Client: The target is a bacterial DUF2780 domain-containing protein: MELIEMLTSQLGVTEEQAKGGSGLIFKMAKDKLQGEEFSQVADAVPDIEGMISSAPKAGVIGGLTSLLGGKAGHLAGLASGFKHLDLGGDMVGKFVPVILSFVQSKGGEGVKNILEKVMK

The starting minibinder is: SDSIEELRRMLRVSERERGRYIRELERAEAIGDPSLMDYIFRFLEIIIEYEDRIVRLERRIKELQ

Here is the predicted structure of the unmutated complex.
């Protein structure tokens, strides 16, 4: 899959890490976006639901959700999932630009802007 | 040191450090500067590591009781 190849070649991660990491980011987007907005993102990403369903579960984050605010709770889920993949938290910042570039190439700047809002 | 009192002390220290980093995270979020996202994820990584340690210490303490 083109997105997975972009992530592995540009970031030096494994296919499992690329699929899992992008799946975590798309899971957060699905949770935060309105259904029509997420549909536009999903139209640009083949098999997005398969990637989301294969994303690692947030093991320890349940306890942190009560300690953190809503936005921080979503970001903590993302960070925990990346840690589960043996990826440092700084890799979130490296995954996002690659994913945004891919989405823009497939769905245009409007779809990129929708997804970019989720990360802010 | 493996005594239950020592484990409880380590647990309290870990909970205190988790709280400190949560407050640092909250300050960084309040600024609202997108350039701080790398620091926000670094604080989250630290918070998660302390949460993992807290879970392990709690389990160890229960095993010794």
């Amino acid at each position: 899959m083109e997105l997975i190849e972009m992530l592995t070649s540009q970031l030096g991660v494994t296919e499992e890490q690329a699929k899992g990491g992008s799946g975590l980011i798309f899971k957060m987007a699905k949770d935060k976006l309105q259904g029509e907005e997420f549909s536009q993102v999903a139209d640009a990403v083949p098999d997005i639901e398969g990637m989301i369903s294969s994303a690692p579960k947030a093991g320890v984050i349940g306890g942190l959700t009560s300690l953190l605010g809503g936005k921080a709770g979503h970001l903590a889920g993302l960070a925990s999932g990346f840690k589960h993949l043996d990826l440092g938290g700084d890799m979130v910042g490296k995954f996002v630009p690659v994913i945004l570039s891919f989405v823009q190439s497939k769905g245009g700047e409007g779809v990129k802007n929708i997804l970019e809002k989720v990360m802010k | 040191s493996d005594s239950i009192e020592e484990l409880r002390r380590m647990l309290r220290v870990s909970e205190r450090e988790r709280g400190r980093y949560i407050r640092e995270l909250e300050r960084a979020e309040a600024i609202g500067d997108p350039s701080l996202m790398d620091y926000i994820f670094r604080f989250l990584e630290i918070i998660i590591e302390y949460e993992d340690r807290i879970v392990r210490l709690e389990r160890r303490i229960k095993e010794l009781q």

Consultant: All the structures here are modelled, so every effect on binding is a prediction, not a measurement.

Client: Is the binder worse after E to Q at position 51 and D to E at position 52?

Consultant: No, it is predicted to bind better. On binder helix 2, Q51 keeps the contact with target L64, adds I61, and hydrogen-bonds to the target's loop backbone at I61 and G62. The longer E52 retains the salt bridge to target K83 and also reaches I61. Either substitution could be responsible, and both carry forward.

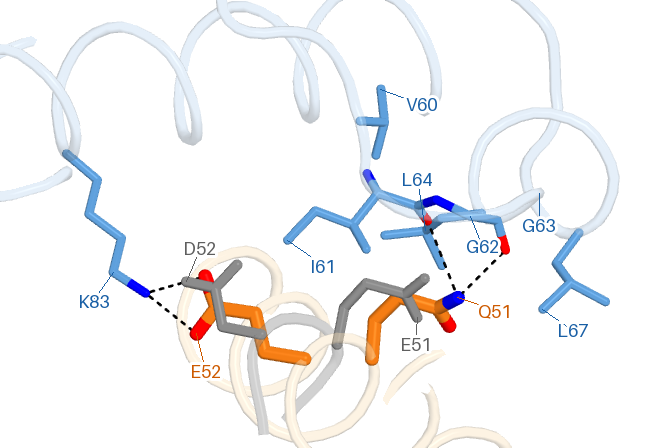
E to Q at position 51 and D to E at position 52, old side chains gray and new orange, with target residues including I61, G62 and K83 in blue. Dashes in these pictures mark polar contacts in a single prediction; the description keeps to bonds found in a majority of the models.

Client: Rate I to Y at position 47: helps, hurts, or neutral?

Consultant: It hurts badly in the prediction. Binder I47 rests against target L64, where a bulky, polar-tipped ring may not fit, but the mutant has no reliable bound structure to confirm that.

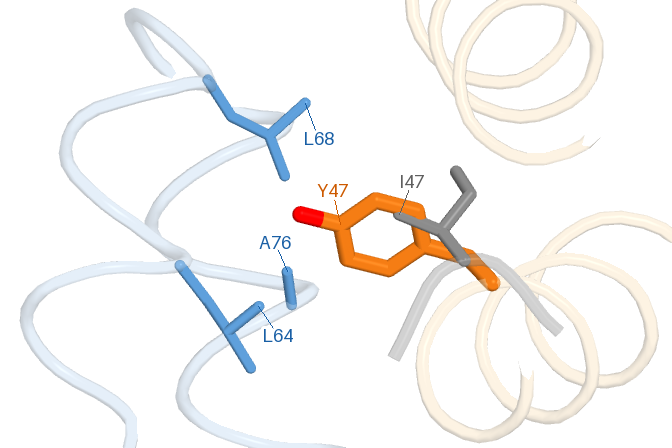
I to Y at position 47, with target L64, L68 and A76.

Client: How would R to V at position 18 plus E to D at position 29 change the interaction?

Consultant: It would be expected to weaken it greatly. On binder helix 1, R18 lies against target L67 and E29 grazes target A72. Shorter side chains may fall out of reach, but the mutant's placement is too uncertain to tell.

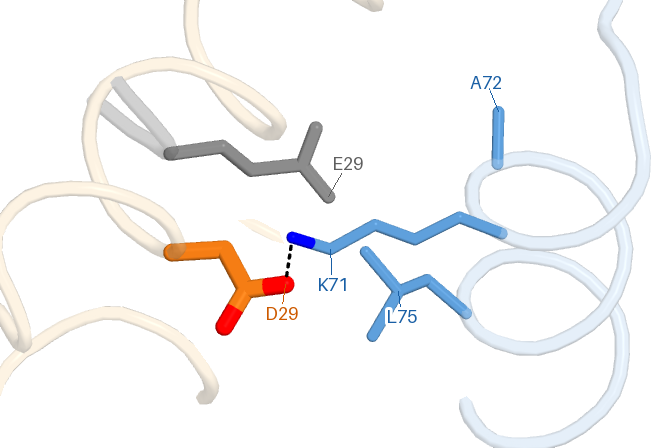
E to D at position 29, with target K71, A72 and L75.

Client: Does I to Y at position 48 reduce binding?

Consultant: Yes, predicted binding drops sharply. Binder I48 sits against the target's small A79 and S80, probably too close to that helix to leave room for tyrosine. No dependable pose emerges.

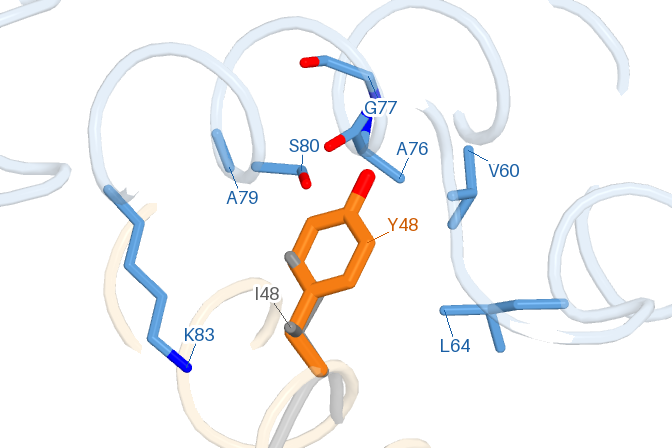
I to Y at position 48, laid onto the earlier design's pose, with target A76, A79 and S80.

Client: What happens if we go with E to L at position 29?

Consultant: Predicted binding improves. Glutamate only brushes target A72, whereas leucine settles against it, plausibly because a nonpolar side chain suits alanine's methyl group. Binder L44 also gains target A79. L29 carries forward.

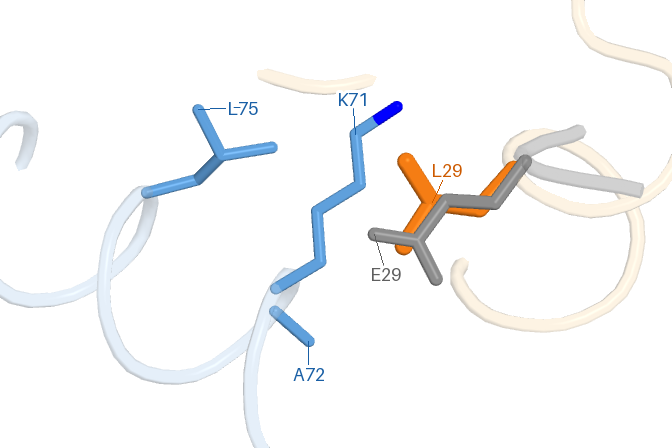
E to L at position 29, with target K71, A72 and L75.

Client: True or false: F to Y at position 41 would boost affinity.

Consultant: False; computed affinity goes down. Binder F41 nestles among target L75, L78, A79, G89 and V92, while tyrosine keeps only L75 and V92. Its hydroxyl is probably costly to bury in this hydrophobic patch.

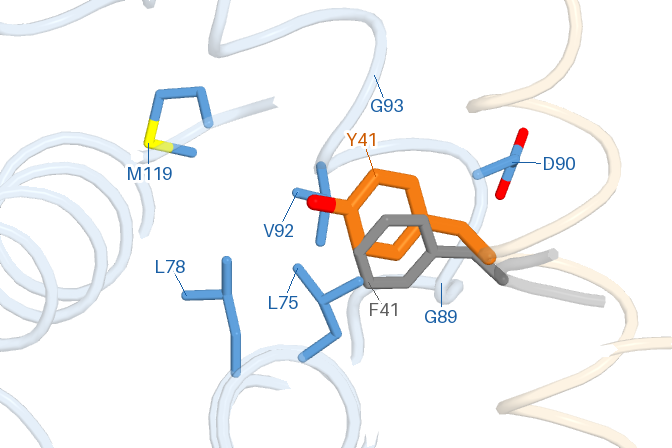
F to Y at position 41, with target L75, L78 and V92.

Client: With L to D at position 25 and E to Y at position 52, is the binder worse than the best design so far?

Consultant: Yes, it is modelled to bind worse. Binder D25 loses leucine's light touch on target L68 and A72. Y52 keeps target I61 but, being uncharged, gives up the salt bridge to K83. Either loss could matter.

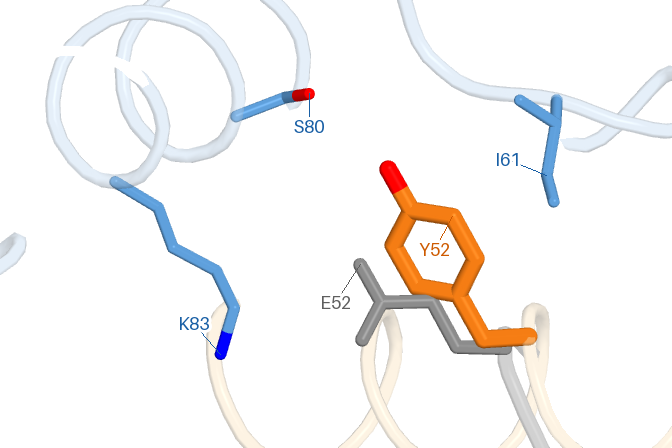
E to Y at position 52, with target I61, S80 and K83.

Client: Rate E to Y at position 49: helps, hurts, or neutral?

Consultant: Neutral, by prediction. Binder E49 hardly reaches target K83 and tyrosine finds no lasting partner, so little seems at stake. E49 stays.

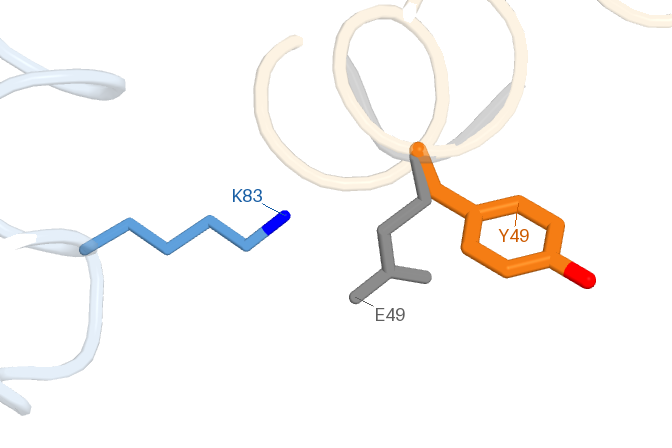
E to Y at position 49, with target K83.

Client: How would E to F at position 45 change the interaction?

Consultant: It would strengthen the modelled interaction. Glutamate merely skims target G88 and G89; phenylalanine covers both, plus A79, F82 and K83. Glycines leave backbone exposed, which likely gives the ring a surface to lie on. Binder M37 also gains target V92 and G93. F45 carries forward.

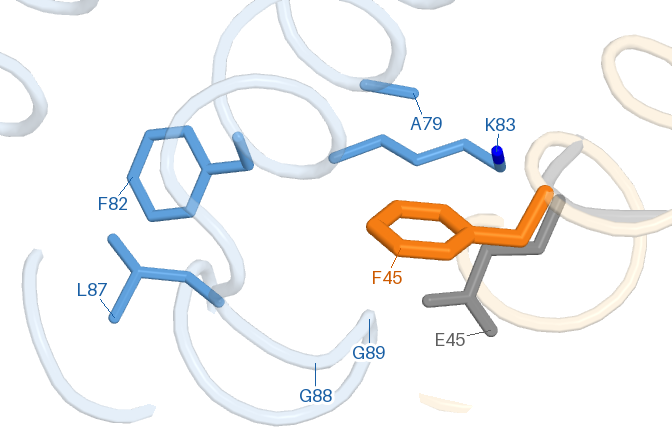
E to F at position 45, with target A79, F82, K83, G88 and G89.

Client: Do I to A at position 22 and F to K at position 45 reduce binding?

Consultant: Yes, the predicted reduction is large. Binder A22 scarcely reaches target L68, isoleucine's partner, and the charged K45 holds none of the ring's contacts. Both remove hydrophobic packing, so their shares are unclear.

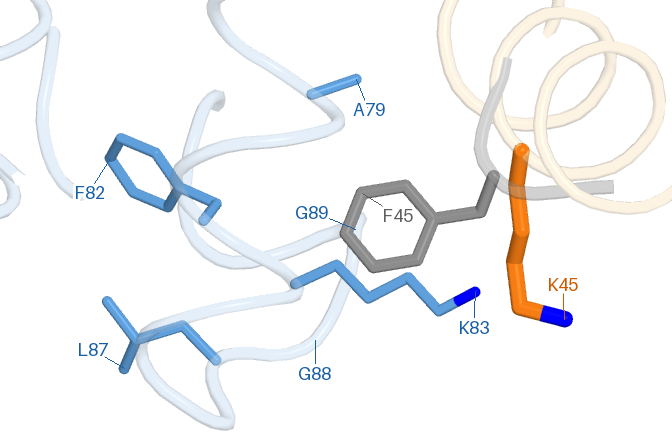
F to K at position 45, with target A79, F82 and K83.

Client: What happens with F to W at position 41 and L to A at position 44?

Consultant: Computed binding gets much weaker. Binder W41 keeps target L75, L78 and V92 but loses A79 and G89. A44 surrenders most of leucine's contact with target L75, A76 and A79. The larger ring apparently cannot compensate for a smaller neighbour.

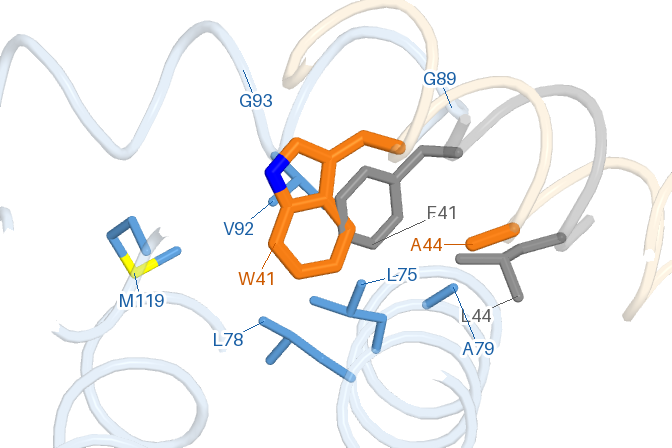
F to W at position 41 and L to A at position 44, with target L75, L78, A79 and V92.

Client: True or false: D to N at position 38 would boost affinity.

Consultant: False; predicted affinity stays level. Both side chains lie against target D90, so removing the negative charge beside it seems to matter little. D38 stays.

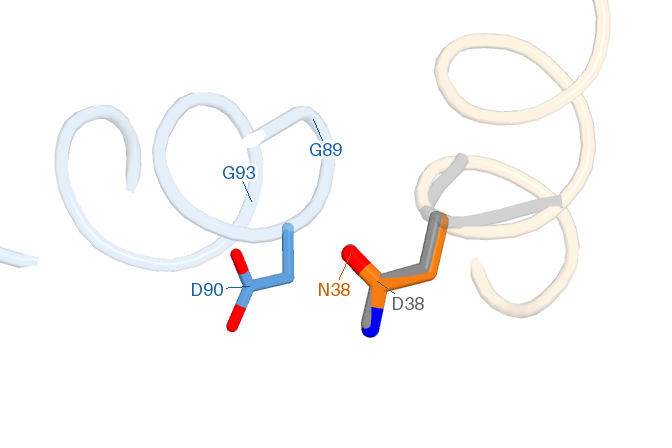
D to N at position 38, with target G89, D90 and G93.

Client: Is the binder worse after L to F at position 29 and D to Y at position 38?

Consultant: Yes, it is expected to bind worse. Binder F29 spreads from target A72 to K71 and L75, and Y38 still meets target D90. However, binder M37 loses target V92 and G93, and F41 loses target G89. The added bulk may shift the binder.

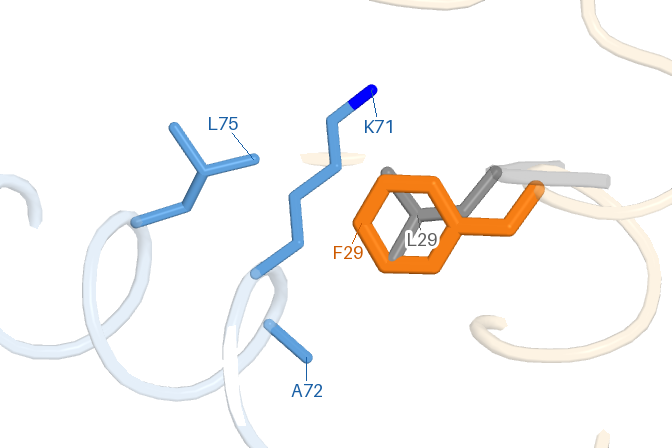
L to F at position 29, with target K71, A72 and L75.

Client: Rate D to P at position 38: helps, hurts, or neutral?

Consultant: Neutral, as modelled. Proline lets go of target D90, and binder M37 slips off target V92 and G93. The contacts don't explain why this is tolerated. D38 remains.

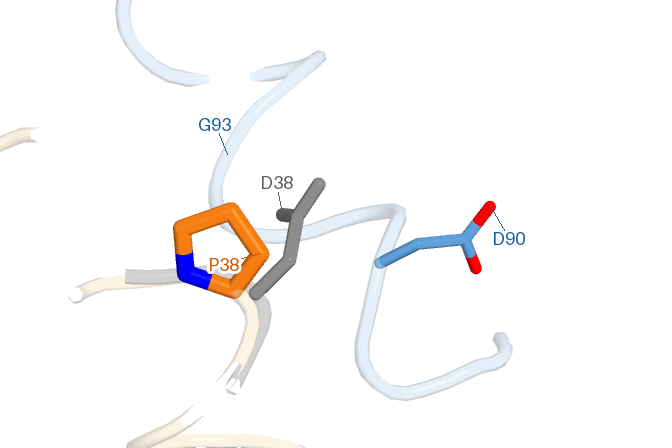
D to P at position 38, with target D90 and G93.

Client: How would I to T at position 40 with F to K at position 41 change the interaction?

Consultant: It would severely weaken predicted binding. Binder I40 only grazes target L75, but F41 fills the hydrophobic patch around it. Burying lysine's charge there is a plausible cause, though the substitutions come together and the mutant cannot be placed reliably.

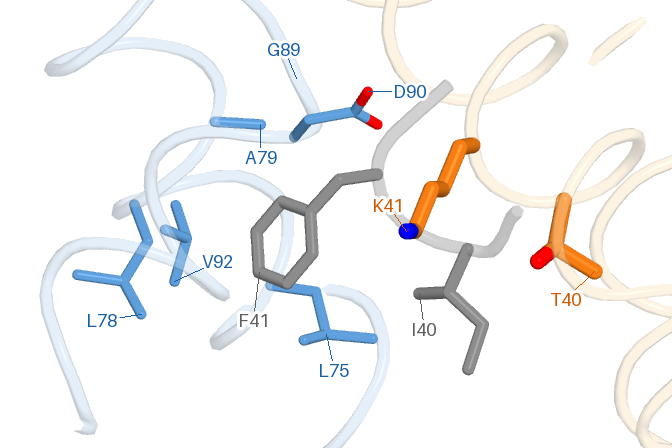
I to T at position 40 and F to K at position 41, with target L75, L78 and V92.

Client: Do M to L at position 37 and F to W at position 45 reduce binding?

Consultant: Yes, they reduce it in the prediction. Binder M37 reaches target V92, G93 and M119, while the shorter leucine just brushes the latter two. W45 gains target L87 but loses A79 and F82, perhaps because it is too large to sit as phenylalanine does. Either could contribute.

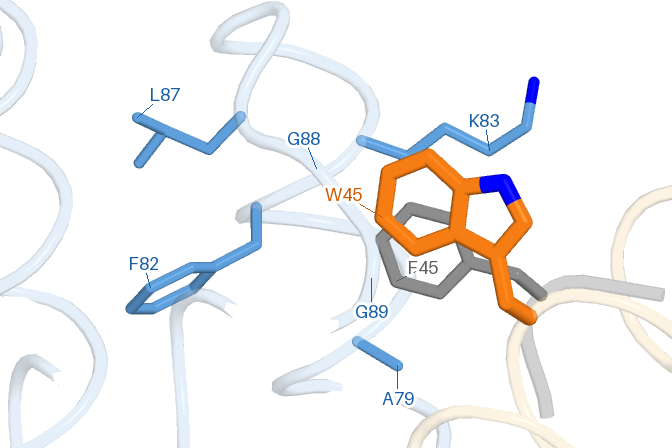
F to W at position 45, with target A79, F82, K83 and L87.

Client: What happens with F to Y at position 41, now that the binder has F45?

Consultant: Modelled binding again gets weaker. Tyrosine holds target L75, L78 and V92 but loses A79 and G89, suggesting that the hydroxyl is unwelcome in either background.

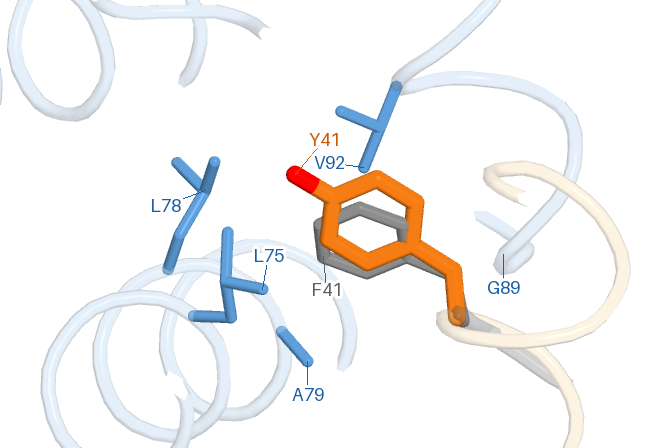
F to Y at position 41, with target L75, L78, A79, G89 and V92.

Client: Which design ranks highest overall?

Consultant: The mutant with L29, F45, Q51 and E52, which has a confidently modelled interface and is predicted to bind far better than the start: SDSIEELRRMLRVSERERGRYIRELERALAIGDPSLMDYIFRFLFIIIEYQERIVRLERRIKELQ

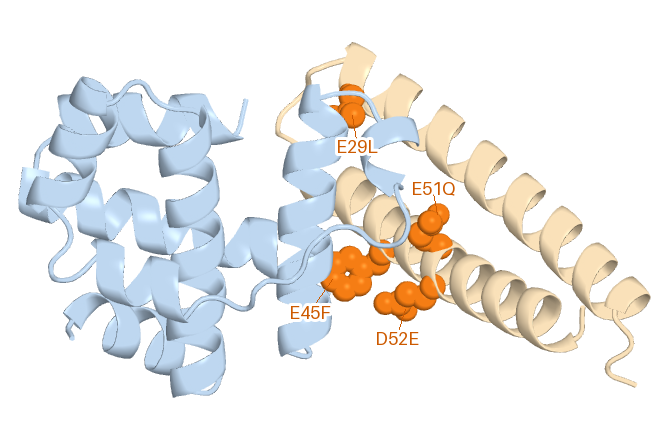
The whole final complex, target pale blue and binder pale orange, with side chains that differ from the start as orange spheres.

Client: What does this target want from a binder?

Consultant: The predictions favor a closely fitted hydrophobic face on binder helix 2: phenylalanine at 41 against target L75, L78 and V92, another at 45 against target F82, G88 and G89, and aliphatic side chains at 44, 47 and 48. Binder M37 extends that face, while R18, I22 and L29 on helix 1 meet target L67, L68 and A72. Near the target's I61 loop, they favor the pairing of a hydrogen-bonding amide at 51 with an acid at 52 that bridges to target K83.

Binder positions 38 and 49 tolerate the single substitutions tried. The predictions disfavor tyrosine at 41, 47 or 48, along with combinations that put lysine or tryptophan at 41 or 45 or shorten the packing side chains.